Designing a minibinder against sigma-70 region 2 from Pedobacter

The target is Pedobacter sigma-70 region 2, shown here as: MKINYSSCPDIELVNLLSEDDEHAYLEIFSRYNKLLYSHAYNKLREREDAKDIVSEVFYALWAKRQQTLPRENLVGYLFMAVRYKIADFLSRKQVKQNYIASLQTYIDQSGAYTDHLVREKQLKEIIEEEVSALPARMQEIFRMSRFEQMSHKEIAEKLELSEQTIKDQVKKALRILRIKLGLIAYLTLFFKIF

The starting design is a 65-residue minibinder: MDPEIKKEVLEIVKNIDDIQKVQEKLYKLAEKISKSEKSLEEKAEETFFITEKFDEKLDKWLSGN

Modelled complex:
């Protein structure tokens, strides 16, 4: 009996994909390619870049098909993968590659872990954890700027550093936090919709 | 996009400064969308909008603006 792939639920397509079924892969692509492209294009406003992001996501899906993939929220996983690739693309010149690679590992282990994270923690706790994980001097400067509402000039005077050094440290802190907290915002809002 | 959803999202991000409360209200709205009879495309469009507005709000909150 031939499989009617277009009628298969996502969970069955993921199971078939793990068994090297190319037709299951093509059906997943057919279902989600347009929606993923729309998301990437909405963020990037560049057609070729959006196409490249979606292609990378589907290439990775096939390459990792025999690894643990989410069975119950394929669409959420694909949108998270696109969002990670967009963040990596937009911040490539501004963030060390090792940090981005660790975020990709996090996404690859998604599903049960990410759902569990959302259920257990408040956003403010997550923000505090990420701020606390910043390098010590960067964390100190960021807290003075954001939580004590000090100007860069005031911080520079207090710490006996140049204003440019303070500006650079705040900028770096914001880049790190945007990438990590942007993923968390996706997990708390978008992942639950599907 | 449902114009009532758009209006509600914009009101939440404009009128509430507490980022935790913004997240809580947007999450509740996302639950409403999830339970609706809307197509996958409409749900995706609305989630794009919610996520974009929350990202903008979070970025302003992190920078102190």
């Amino acid at each position: 009996m031939k499989i009617n792939y277009s009628s298969c639920p996502d969970i069955e397509l993921v199971n078939l994909l793990s068994e090297d079924d190319e037709h299951a892969y093509l059906e997943i692509f057919s279902r989600y390619n347009k929606l993923l492209y729309s998301h990437a294009y909405n963020k990037l406003r560049e057609r070729e870049d959006a196409k490249d992001i979606v292609s990378e996501v589907f290439y990775a899906l096939w390459a990792k098909r025999q690894q643990t993939l989410p069975r119950e929220n394929l669409v959420g996983y694909l949108f998270m993968a696109v969002r990670y690739k967009i963040a990596d693309f937009l911040s490539r010149k501004q963030v060390k590659q090792n940090y981005i690679a660790s975020l990709q590992t996090y996404i690859d282990q998604s599903g049960a872990y990410t759902d569990h994270l959302v259920r257990e923690k408040q956003l403010k706790e997550i923000i505090e954890e990420e701020v606390s994980a910043l390098p010590a001097r960067m964390q100190e400067i960021f807290r003075m700027s954001r939580f004590e509402q000090m100007s860069h000039k005031e911080i520079a005077e207090k710490l006996e550093l140049s204003e440019q050094t303070i500006k650079d440290q705040v900028k770096k802190a914001l880049r790190i936090l945007r990438i990590k907290l942007g993923l968390i915002a996706y997990l708390t809002l978008f992942f639950k919709i599907f | 996009m449902d114009p009532e959803i758009k209006k509600e999202v914009l009101e939440i991000v404009k009128n509430i400064d507490d980022i935790q409360k913004v997240q809580e209200k947007l999450y509740k709205l996302a639950e409403k969308i999830s339970k609706s009879e809307k197509s996958l495309e409409e749900k995706a469009e609305e989630t794009f909008f919610i996520t974009e507005k929350f990202d903008e709000k979070l970025d302003k909150w992190l920078s102190g603006n």

The binder meets the target mainly through its second and third helices. The site includes a largely hydrophobic stretch of the target (L181, A185, L189, F190, I193 and F194), a patch around L123, and the positively charged K43, R83 and R178.

All structures and binding outcomes here are computed, and none has been measured. Each variant makes one mutation in the parent, meaning the best design so far.

1. The binder's Y27, on helix 2, rests against the target's L189 and K192. Does Y27->R leave binding intact? Yes, predicted binding is essentially untouched, and the parent stays. The arginine only grazes the target's V118, T188 and L189, while binder T51 gains contact with target F190, which may offset the loss of the ring.

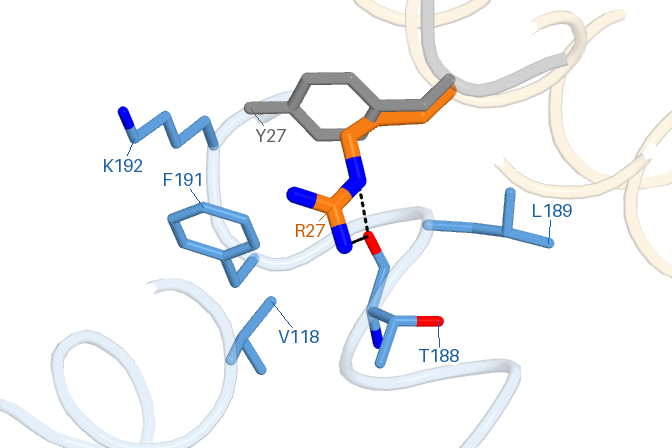
Y27->R near target V118, T188, L189 and K192, with the old side chain in gray, the new one in orange and target residues in blue. Throughout, dashed lines are the polar contacts of just the one model drawn; the text goes by what most predictions agree on, which may be fewer bonds.

2. The binder's A30, on helix 2, sits against the target's I193. Where does the A30->E variant land relative to the parent? Far below it in predicted binding. No reliable bound structure emerges, but a larger, charged side chain probably fits poorly against an isoleucine.

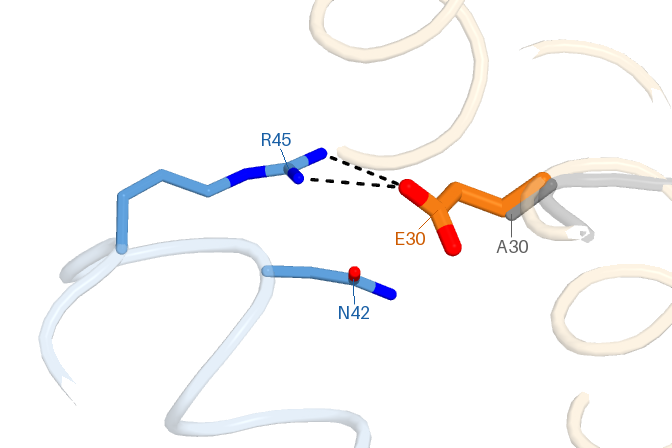
A30->E with target N42 and R45, the old binder overlaid on the new pose.

3. The binder's Q23, also on helix 2, touches the target's L123. What does Q23->F do to affinity? Nothing meaningful; computed affinity holds steady, and Q23 stays. The ring reaches the target's V118, L123, A185, T188 and L189, and binder Y27 gains a hydrogen bond to target D115. The contacts don't explain why this broader footprint brings no benefit.

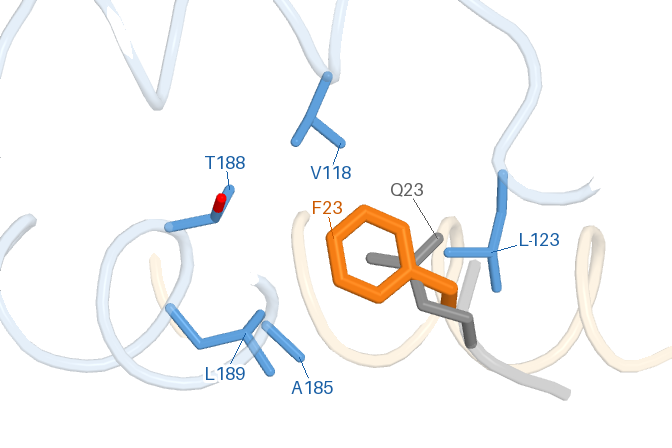
Q23->F among target V118, L123, A185, T188 and L189.

4. Back at the binder's A30, beside target I193, does A30->Y leave binding intact? No, it is predicted to impair binding severely, and the binder's placement becomes uncertain. Since both glutamate and the uncharged tyrosine fail here, lack of room is the likely common cause.

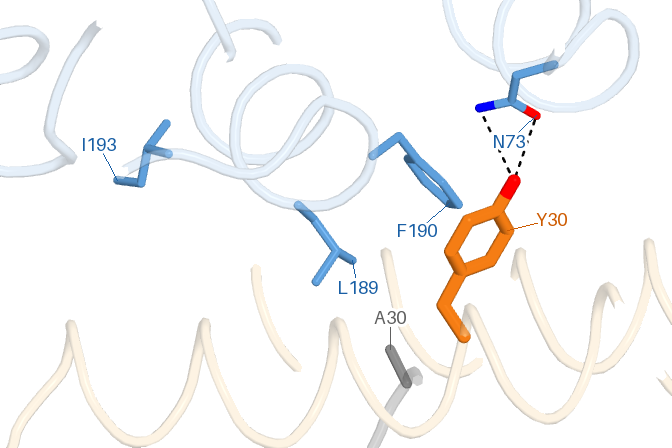
A30->Y with target N73, L189, F190 and I193.

5. The binder's E52, on helix 3, forms a salt bridge with the target's K43. Where does the E52->K variant land relative to the parent? Below it, by prediction. There is no dependable pose to inspect, but reversing the charge would replace an attraction with repulsion between two lysines.

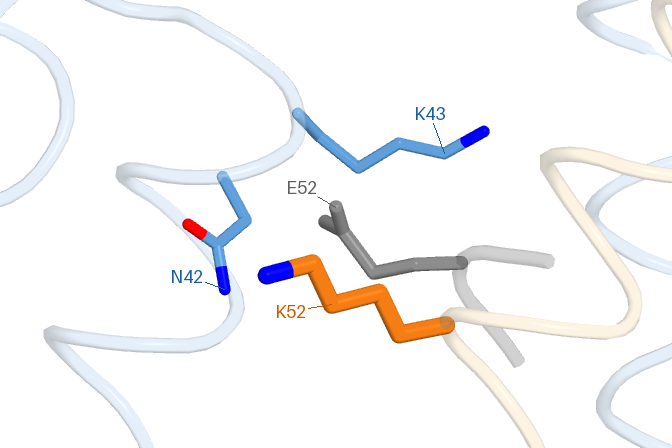
E52->K beside target N42 and K43.

6. The binder's F48, on helix 3, lies against the target's H39 and F79. What does F48->D do to affinity? It sharply lowers the predicted affinity and leaves the bound arrangement unclear. This parent may depend on those aromatic contacts, which a short, charged aspartate cannot reproduce.

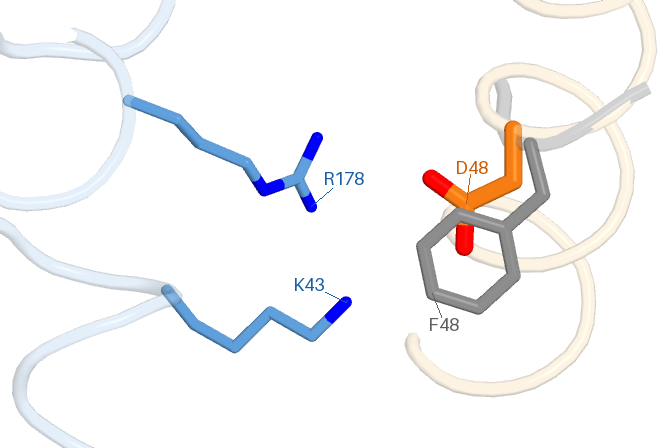
F48->D with target K43 and R178, the old binder overlaid on the new pose.

7. The binder's T47, on helix 3, touches the target's F190 and I193. Does T47->F leave binding intact? Yes, and it greatly improves predicted binding, so this variant becomes the parent. The phenylalanine keeps both contacts and adds the target's Y186, L189 and F194. A large nonpolar ring probably fills this hydrophobic patch far better than a small, polar threonine. The binder's A30 and E31 also meet target K192, with E31 forming a salt bridge.

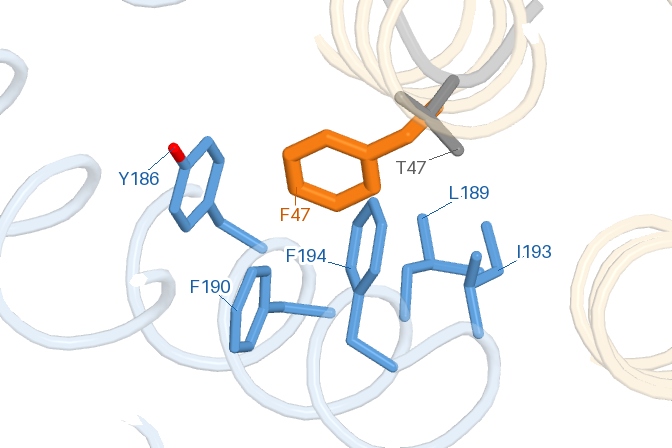
T47->F among target Y186, L189, F190, I193 and F194.

8. The binder's D55, on helix 3, makes salt bridges with the target's K43 and R83. Where does the D55->S variant land? Below the parent in computed binding. Serine manages a hydrogen bond to R83, but losing the charge that paired with both basic residues probably outweighs this and the contacts gained elsewhere.

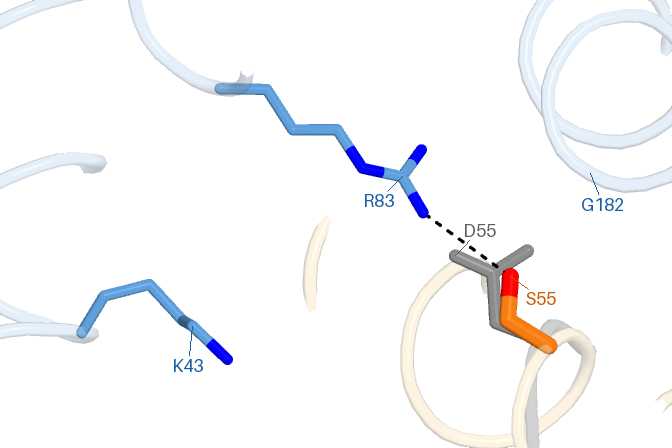
D55->S with target K43, R83 and G182.

9. The binder's F48 still lies against target H39 and F79. What does F48->N do to affinity? It lowers the modelled affinity. Asparagine touches H39 and hydrogen-bonds to it, but no longer reaches F79. That neutral polar contact seems too little to repay the lost ring.

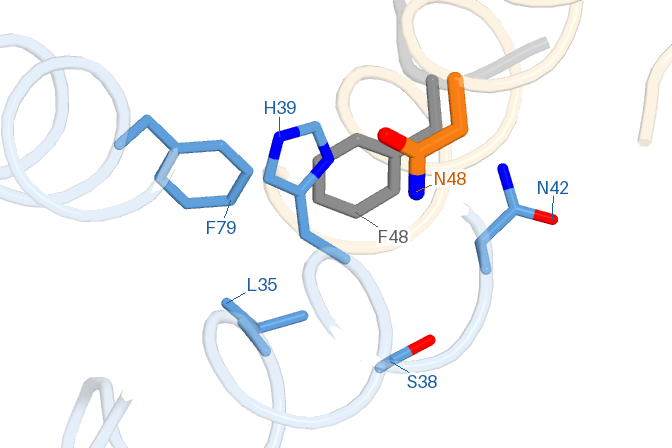
F48->N with target L35, S38, H39, N42 and F79.

10. The binder's Q20, on helix 2, lies along target Q122, L123 and K124, hydrogen-bonding to Q122 and the backbone of K124. Does Q20->E leave binding intact? Yes, the prediction hardly moves, and Q20 is kept. Glutamate still touches L123 and K124 but loses the hydrogen bonds, suggesting that they contribute little.

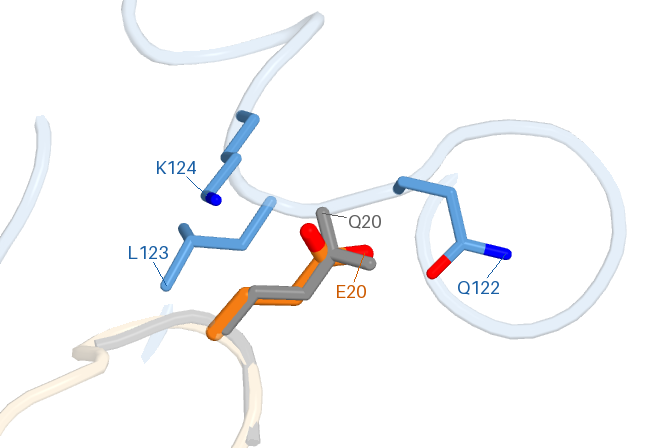
Q20->E beside target Q122, L123 and K124.

11. The binder's Q23 touches target L123 in this parent too. Where does the Q23->F variant land relative to it? Above it in predicted binding, and the mutation is carried forward. The ring again meets the target's V118, L123, A185, T188 and L189, while binder I50 loses contact with L189. The only sequence difference from the earlier attempt is the binder's F47. Both rings touch target L189, so F47 may seat the binder in a way that lets F23's packing count.

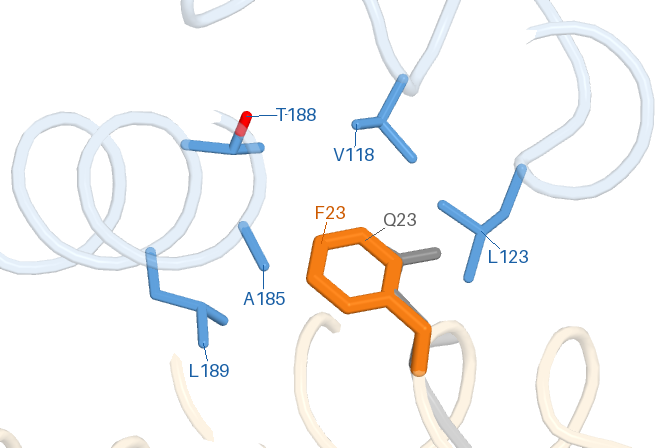
Q23->F with target V118, L123, A185, T188 and L189.

12. The binder has its own K43, on helix 3, which leans on the target's F194. What does K43->V do to affinity? Predicted affinity drops steeply, and no trustworthy pose is found. Valine may be too short to replace lysine's long hydrocarbon stem, and its branching next to the backbone suits helices less well.

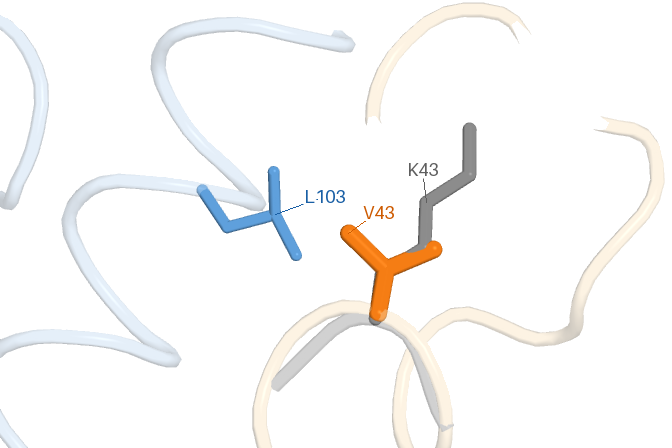
Binder K43->V with target L103, the old binder overlaid on the new pose.

13. The binder's S63, near the end of helix 3, only brushes the target's R146, L174 and R178. Does S63->Q leave binding intact? Yes, computed binding is about the same, so the parent stands. Glutamine settles against L174, a contact that may be too peripheral to matter.

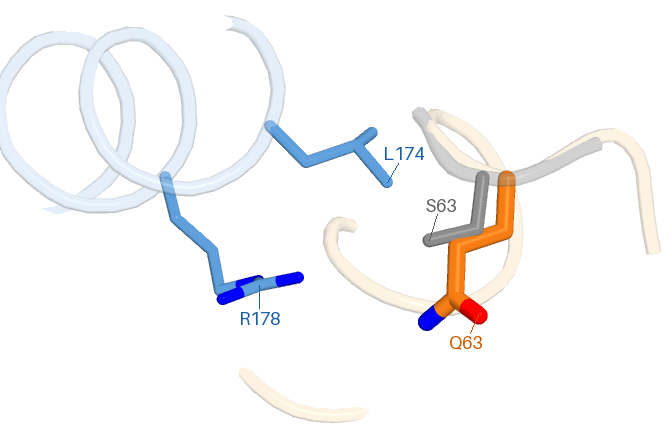
S63->Q beside target L174 and R178.

14. The binder's Y27 now contacts the target's R119, T188 and K192. Where does the Y27->I variant land? On par with the parent, by prediction, and the tyrosine stays. Isoleucine keeps the T188 and K192 contacts, while others around it are gained and lost. Together with the arginine result, this suggests that the position does not need a ring.

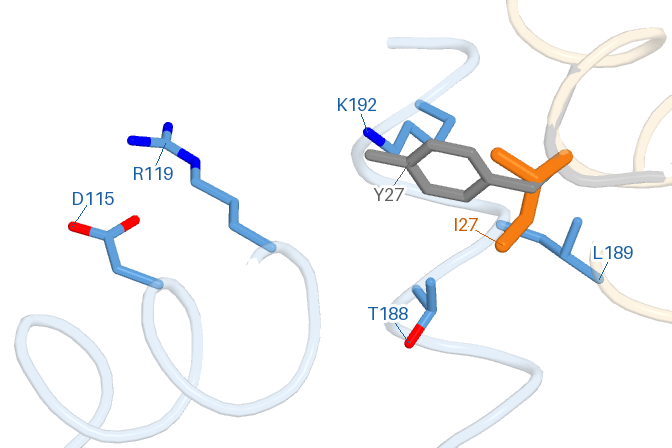
Y27->I with target D115, R119, T188, L189 and K192.

15. The binder's L40, early in helix 3, touches the target's L35 and F194. What does L40->V do to affinity? Nothing meaningful is predicted, and the parent is unchanged. The shorter valine merely skims F194, so the leucine's contacts probably carry little weight.

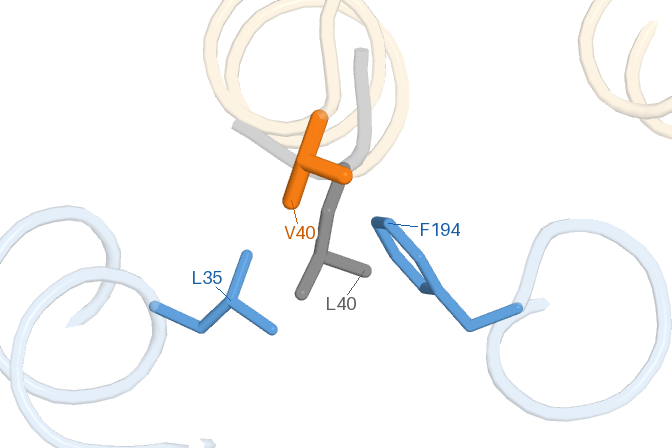
L40->V beside target L35 and F194.

16. In the current parent, the binder's F48 rests on target H39 and F79. Does F48->D leave binding intact? Yes, and it improves predicted binding, making this the new parent. The aspartate forms a salt bridge with the target's R83, which binder F47 now touches too. The same mutation did badly before F47 and F23 were present. Those rings may anchor the binder well enough that position 48 can trade aromatic packing for a charge pair, which the neutral asparagine could not form.

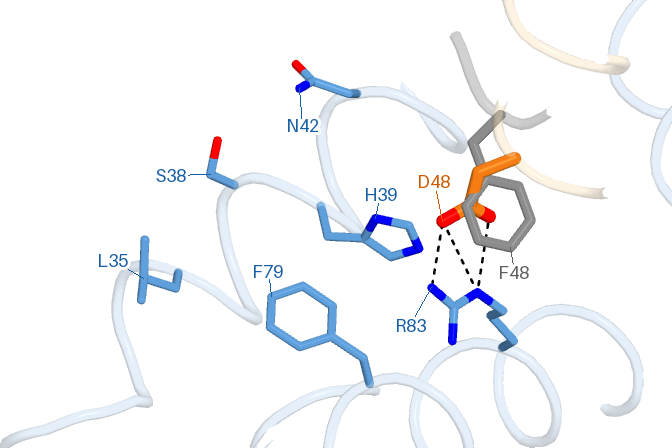
F48->D with target H39, N42, F79 and R83.

17. The binder's D48 pairs with target R83. Where does the D48->Y variant land relative to the parent? Below it in modelled binding. Tyrosine lies against the target's H39, N42 and K43 and hydrogen-bonds to the backbone of the latter two. However, both the salt bridge and binder F47's contact with R83 disappear, and these appear to be worth more.

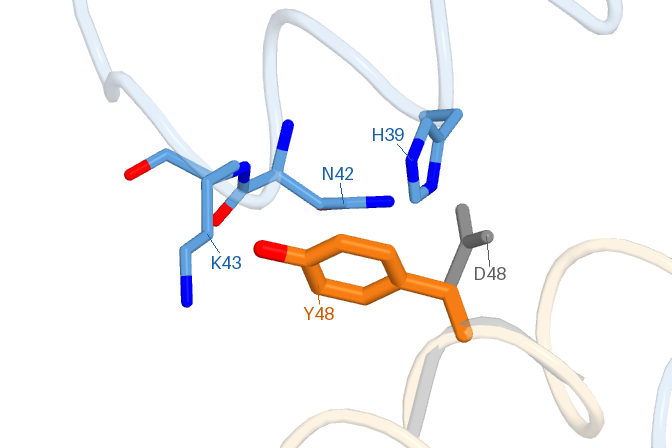
D48->Y with target H39, N42 and K43, the old binder overlaid on the new pose.

18. The binder's A44, on helix 3, sits against the target's R83. What does A44->L do to affinity? It lowers the predicted affinity, so alanine stays. Leucine touches more of the target, reaching F79, R83 and F194, so the contacts alone don't explain the loss. Its bulk may crowd the arrangement around R83.

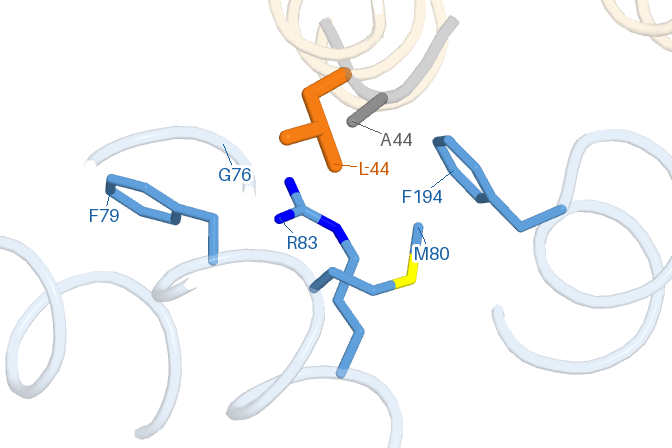
A44->L with target G76, F79, M80, R83 and F194.

The best design combines Q23->F, T47->F and F48->D. Its interface is modelled with confidence, and it is predicted to bind far better than the starting design.

Its sequence is: MDPEIKKEVLEIVKNIDDIQKVFEKLYKLAEKISKSEKSLEEKAEEFDFITEKFDEKLDKWLSGN

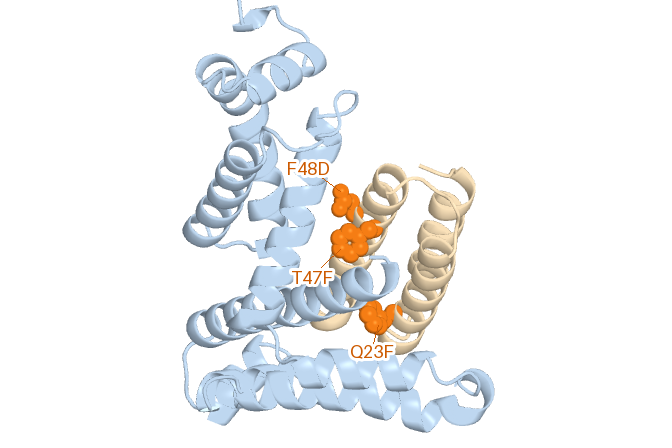
The final complex, with the target in pale blue, the binder in pale orange and the side chains changed by Q23->F, T47->F and F48->D as orange spheres.

So what does this target want from a binder? Above all, the predictions favor a large aromatic side chain at binder position 47, set into the target's Y186, L189, F190, I193 and F194. With that in place, they favor a second phenylalanine at 23, against target A185, T188 and L189. With both rings present, aspartate at 48, paired with target R83, does better than phenylalanine or tyrosine. A mutation that is neutral or harmful in one parent can therefore be worth retesting in another.

The predictions also favor acidic residues at binder positions 52 and 55, although both were tested in earlier parents and their salt bridges are absent from the final model. The binder's A30 and A44 are best left small, and its K43 does far better than valine, while positions 20, 27, 40 and 63 tolerate the changes tried. The things to avoid are added bulk where an alanine already meets the target, and removing or reversing negative charges that face the target's K43 and R83.